A helical minibinder against a DUF4258 domain protein

The starting design was an 89-residue helical minibinder that lay against a DUF4258 domain-containing protein from Nitrospirota. Its second and fourth helices covered a helix of the target, while its first reached across to a neighboring loop.

Target sequence: MKPIRFSDHAKLQMVLRGAKEEEVTITIRSGKWEAAKMGKLQTKHQFDFNKASLTNKIFYKYKTIEPVFADESNEIVVVTVKVYYSNEEVKL

Starting binder: QNYYKESEEEEKRYKNLAESFLEDPEAARLLIELAMKFVRKHDGSKKGKELIKLARELIKNGIGDAKILYKFVKAVIRILEEYDEEEFQ

Predicted starting complex, target first:
């Protein structure tokens, strides 16, 4: 398996948005890769959450992790991570 | 008006994040460490220097100062949003 590296920008966004490296890793390894902007890739995965979101303190059942990454020859580089909180299941 | 309404929502977001980090000191320390590293590599501006100053104050005096933590979170988010506009337009 290619190693996954997180950019400094991505790590900072992850802390602010409530994404863990383990969750991003699961998402990349298990998700269907789709095209993103600027030649990057993206995918998403919904997790059970059942907590208050750190950003608005509102309870949500689910947290969806959507990393944007580059698939390079020797590693995957995570450039940014989008996080969505919801009470409804996301259709894949 | 839209500007005022959006500013209030952003200020509420900063406040909620600061409160969340007060409740999770490990996450707060990680935020401080990562923000300082990011700014030292990517932002030598007055905004970046102010962020470093706030981070040092939190390290020296403890993460539990809600007012300083709020200012710090706001500074981090604003720097990241500016960086995102430049890199991902």
């Amino acid at each position: 398996m290619k190693p996954i590296r997180f950019s400094d920008h991505a790590k900072l966004q992850m802390v602010l948005r409530g994404a863990k490296e383990e969750e991003v890793t699961i998402t990349i390894r298990s998700g269907k890769w789709e095209a993103a902007k600027m030649g990057k890739l993206q995918t998403k995965h919904q997790f059970d959450f059942n907590k208050a979101s750190l950003t608005n303190k509102i309870f949500y059942k689910y947290k969806t992790i959507e990393p944007v990454f580059a698939d390079e020859s020797n590693e995957i580089v995570v450039v940014t991570v989008k996080v969505y909180y919801s009470n409804e299941e996301v259709k894949l | 008006q839209n500007y005022y309404k959006e500013s209030e929502e952003e200020e509420k977001r900063y406040k909620n994040l600061a409160e969340s980090f007060l409740e999770d000191p490990e996450a707060a320390r990680l935020l401080i460490e990562l923000a300082m590293k990011f700014v030292r590599k990517h932002d030598g501006s007055k905004k970046g220097k102010e962020l470093i100053k706030l981070a040092r104050e939190l390290i020296k005096n403890g993460i539990g100062d809600a007012k300083i933590l709020y200012k710090f979170v706001k500074a981090v988010i604003r720097i990241l949003e500016e960086y995102d506009e430049e890199e991902f337009q």

Binder L31, L34, F38, V76, I77 and L80 enclosed the target's L12, V15 and L16. Around that hydrophobic patch, binder K37 and K41 paired with target D8, binder D84 hydrogen-bonded to target H9 and Q13, and the first helix met target residues L54 to K57.

All structures and changes in binding described here came from computation, not experiment. Every swap was in the binder, and each mutant was compared with the reference, the best design up to that point.

The first mutant combined A27R and Y83K, and the predicted effect was negative. In helix 2, arginine reached the backbone of target V15 and the side chain of L54, where alanine had only grazed V15. But binder S20 lost its hydrogen bond and packing with target L54, and in helix 4 lysine hardly met the target H9 that tyrosine had rested on. Those losses may have outweighed the gain.

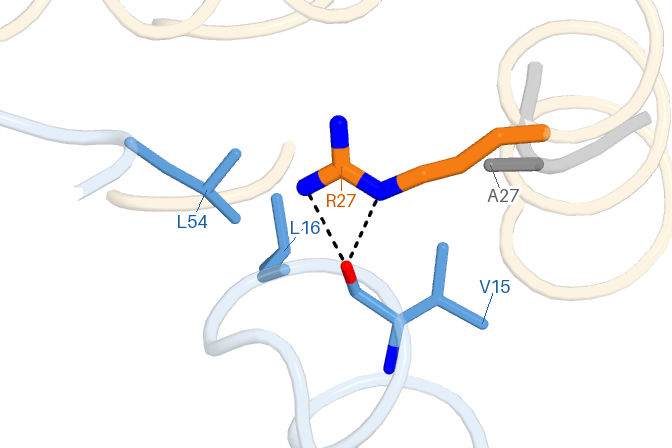
A27R beside target V15, L16 and L54, with the old side chain gray, the new one orange and target residues blue. Throughout, dashed lines are the polar contacts of just the one model drawn; the discussion ignores those that don't recur across predictions.

L80F with Y83I was computed to be unfavorable. Phenylalanine extended the leucine's contact with target L12 to H9, Q13 and L16, yet isoleucine no longer held H9, and binder F88 left target V79. Filling more space at one point of helix 4 apparently did not compensate for loosening its end.

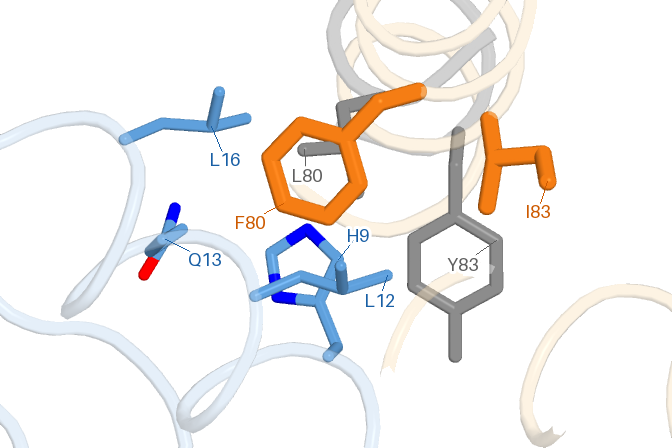
L80F and Y83I with target H9, L12, Q13 and L16.

With A27Q and L34R, the modelled interface improved. Glutamine, like alanine, only brushed target V15. Arginine kept the leucine's packing on target K11 and L12, added V15, hydrogen-bonded to the K11 backbone and formed a salt bridge with E21, although binder F88 slipped off target V79. A long aliphatic stem with a charged tip suits the edge of a hydrophobic patch, so R34 was the likelier contributor, but neither swap was tested alone. This mutant became the reference.

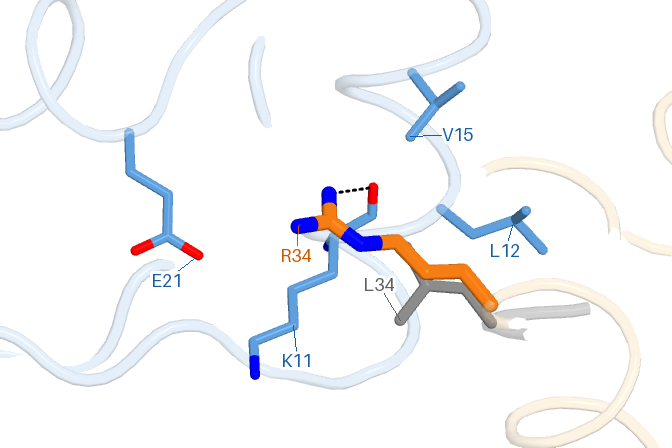
L34R with target K11, L12, V15 and E21.

Pairing L30I with A35W, both in helix 2, had a negative predicted effect. Isoleucine gave up most of the leucine's contact with target V15, and tryptophan reached only the L12 that alanine already touched. Binder R34 lost its bridge to target E21 and binder V76 its packing on L12, suggesting that the large ring disturbed its neighbors.

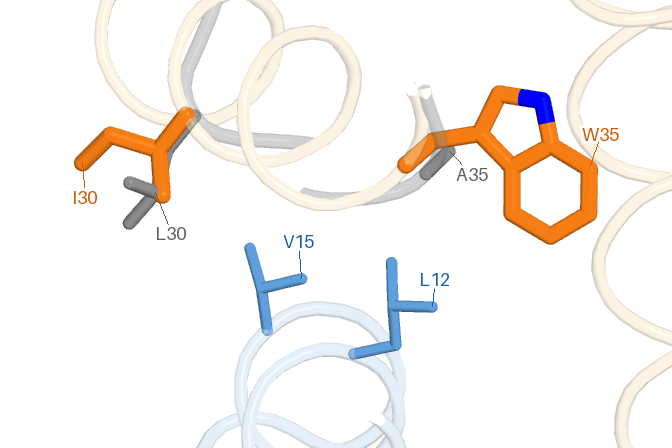
A35W and L30I with target L12 and V15.

A35W together with I77Y was computed to be strongly unfavorable. The original residues had sat against target L12 and L16, respectively. The mutant could not be placed reliably on the target, so crowding by two aromatic rings is only a guess.

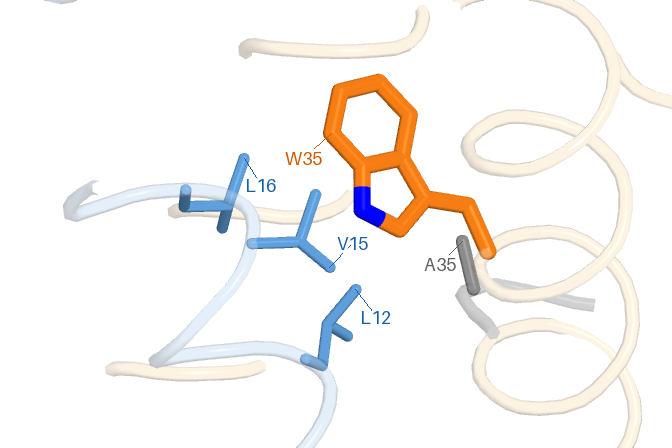
A35W near target L12, V15 and L16.

When L17F and F21W were introduced in helix 1, the modelled interface deteriorated sharply. Leucine had lain on target L54 and T55, and phenylalanine on V15, L16 and L54. No trustworthy binding arrangement emerged; perhaps the space between the target's helix and loop could not take both enlargements.

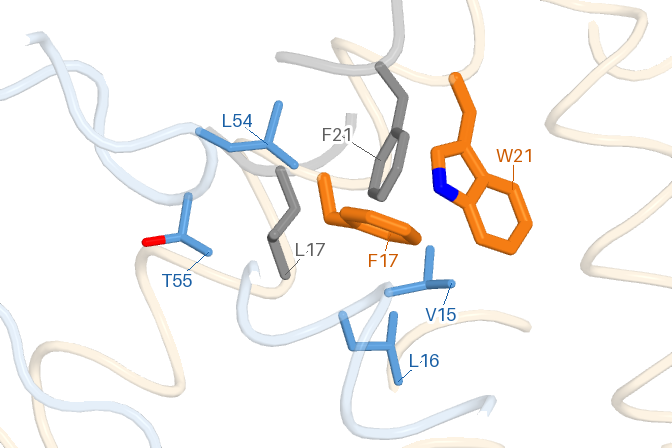
L17F and F21W near target V15, L16, L54 and T55.

For L17F with K41V, the predicted effect was strongly negative. Phenylalanine kept the contacts with target L54 and T55 and added L16. Valine could not continue the lysine's salt bridge to target D8, though binder H42 picked up a hydrogen bond there. These modest changes do not readily explain so large a drop.

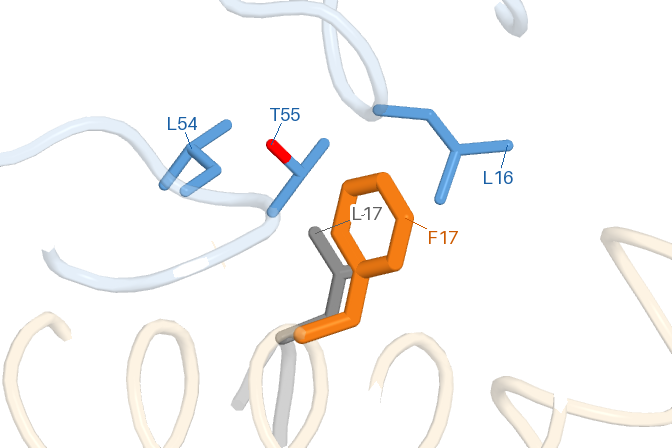
L17F with target L16, L54 and T55.

V76T and E87R, in helix 4, left the modelled interface about as good as before. Threonine, similar to valine in shape, still packed on target L12. Glutamate had scarcely reached target M38, and arginine found no lasting partner. The reference was kept.

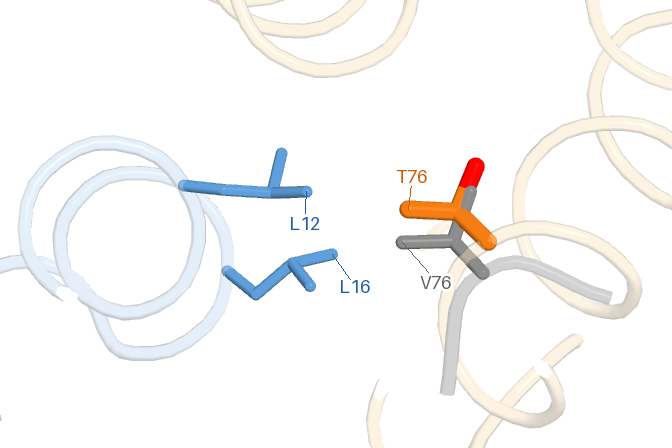
V76T with target L12 and L16.

The combination of S20E and Y83M was computed to be very unfavorable. Glutamate gained a salt bridge to target K57 but gave up the serine's hydrogen bond to the L54 backbone, and binder E23 lost its own bridge to K57. One ion pair had thus merely replaced another. Methionine also abandoned the tyrosine's contact with target H9, and binder R34 parted from target E21.

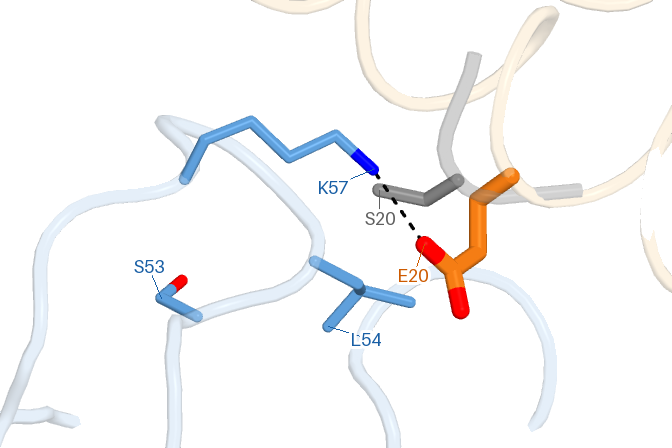
S20E with target S53, L54 and K57.

The modelled interface deteriorated greatly with N16Y and A35I. Asparagine had rested against target N56 and K57, and alanine against L12. With no dependable model of the complex, the cause stayed uncertain, though every mutant that enlarged position 35 had now fared worse.

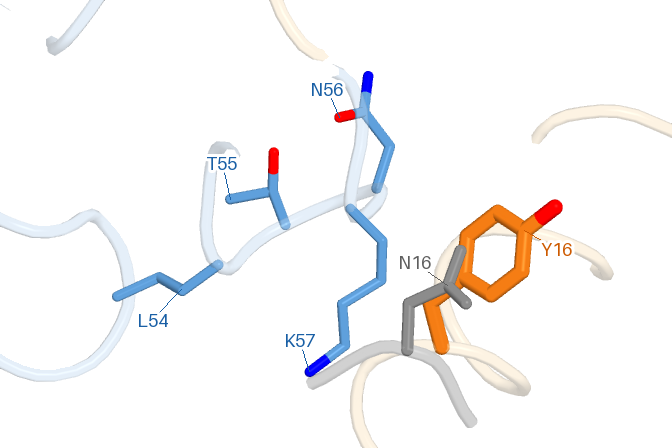
N16Y near target L54, T55, N56 and K57.

L31N with L80F had a large negative predicted effect. Asparagine put a polar group into the hydrophobic patch and touched target L12 and V15 instead of V15 and L16. Phenylalanine added target H9 and a backbone hydrogen bond to Q13, but the binder shifted. Its S20 lost target L54, and its R13 came close to target R17, a like charge. The new contacts seem to have come at the expense of the overall fit.

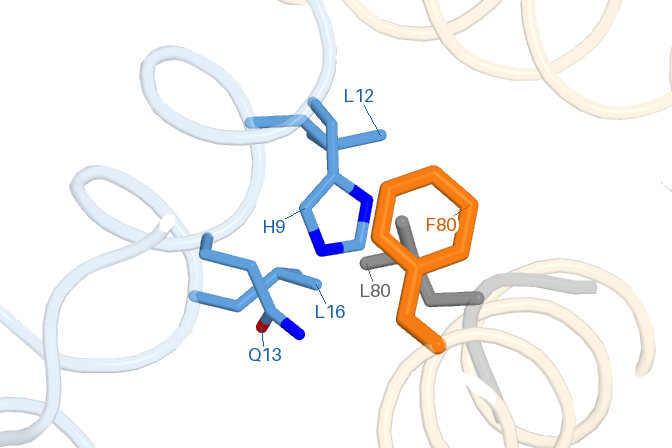
L80F with target H9, L12, Q13 and L16.

The predicted effect of E19Q and E23D in helix 1 was neutral, and the reference stayed. Position 19 remained at the fringe of target K57, and aspartate preserved the glutamate's salt bridge to it. At position 23, charge seemed to matter more than length.

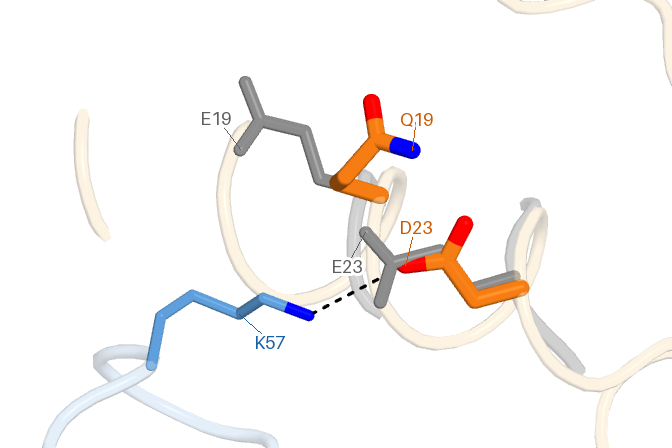
E23D and E19Q with target K57.

L80A with D84E was computed to be favorable. Alanine traded the leucine's packing on target L12 and Q13 for light touches. Glutamate kept the aspartate's hydrogen bonds to target H9 and Q13, added one to T80 and formed a salt bridge with R17. Binder V76 gained target L16 and binder F88 regained V79, while binder A35 lost target L12. The smaller residue may have let helix 4 settle as the longer acid reached more partners, though their contributions were not separated. Both swaps were carried forward in the new reference.

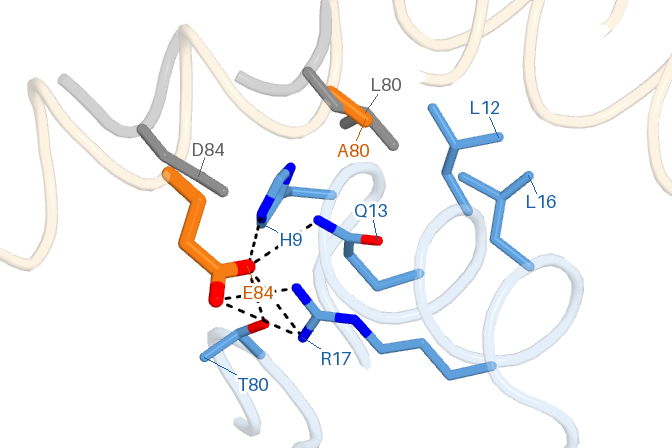
D84E and L80A with target H9, L12, Q13, L16, R17 and T80.

A55G and E81D together were computed to make little difference, and were not kept. Position 55, in helix 3, had no regular target contact in either form. Aspartate retained the glutamate's bridge to target R17 and added a hydrogen bond to Q13, without evident benefit.

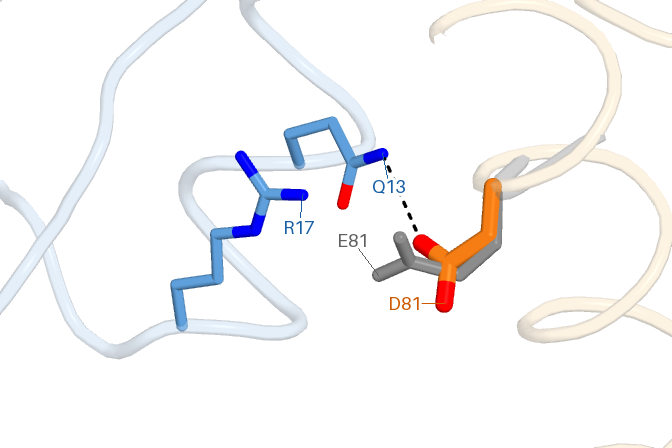
E81D with target Q13 and R17.

With E19D and K41Y, the modelled interface held steady, as did the reference. Position 19 again only skimmed target K57. Tyrosine lost the lysine's bridge to target D8, while binder H42 came to pack there. That bridge therefore looked dispensable, which cast suspicion on L17F in the earlier pairing with K41V.

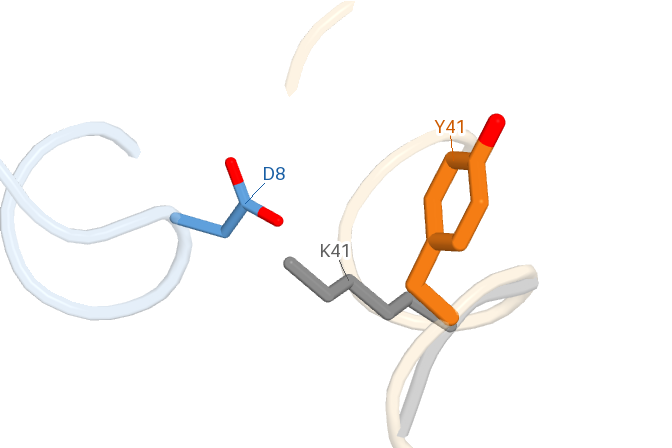
K41Y with target D8.

For A80D with E84Y, the predicted effect was negative. Aspartate made hydrogen bonds to target H9 and Q13, but also brought a charge against L12. Tyrosine merely packed on target H9, giving up the glutamate's hydrogen bonds and its bridge to R17, and binder K37 lost its bridge to target D8. An acid one turn away evidently could not stand in for E84.

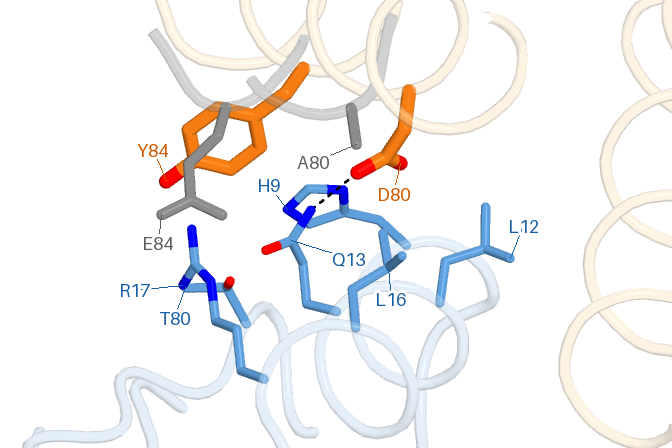
E84Y and A80D with target H9, L12, Q13, L16, R17 and T80.

The best design overall carried A27Q, L34R, L80A and D84E. It was predicted to bind better than the start, with a confidently modelled interface, although binder R34's bridge to target E21 was absent from that model.

Final binder: QNYYKESEEEEKRYKNLAESFLEDPEQARLLIERAMKFVRKHDGSKKGKELIKLARELIKNGIGDAKILYKFVKAVIRIAEEYEEEEFQ

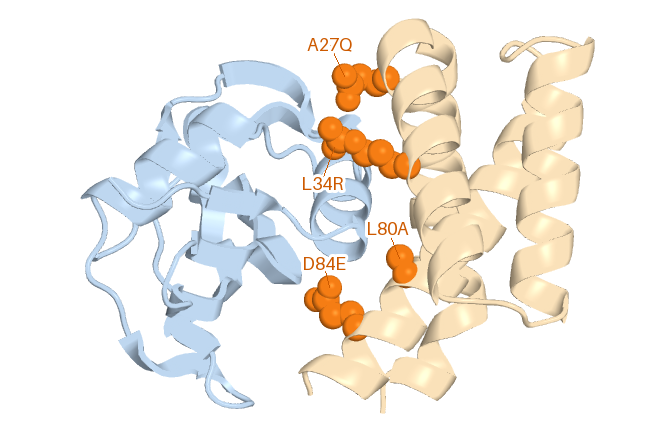
The final complex, with the target pale blue, the binder pale orange and side chains that differ from the start as orange spheres.

For this target, the predictions favored a close hydrophobic cover over L12, V15 and L16, supplied by binder F21, L30, L31, F38, V76 and I77, with threonine tolerated at 76 and small residues at 35 and 80. At the rim, they favored binder arginine at 34 for the target's K11 backbone, and glutamate at 84 for target H9, Q13, R17 and T80. The better models also kept binder Y83 on target H9, L17 and S20 on target L54, K37 at target D8, and acids at 23 and 81 facing target K57 and R17. Since all swaps came in pairs, the cautions are inferences: avoid extra bulk in or beside the hydrophobic patch, asparagine in place of binder L31, and new contacts that displace existing ones.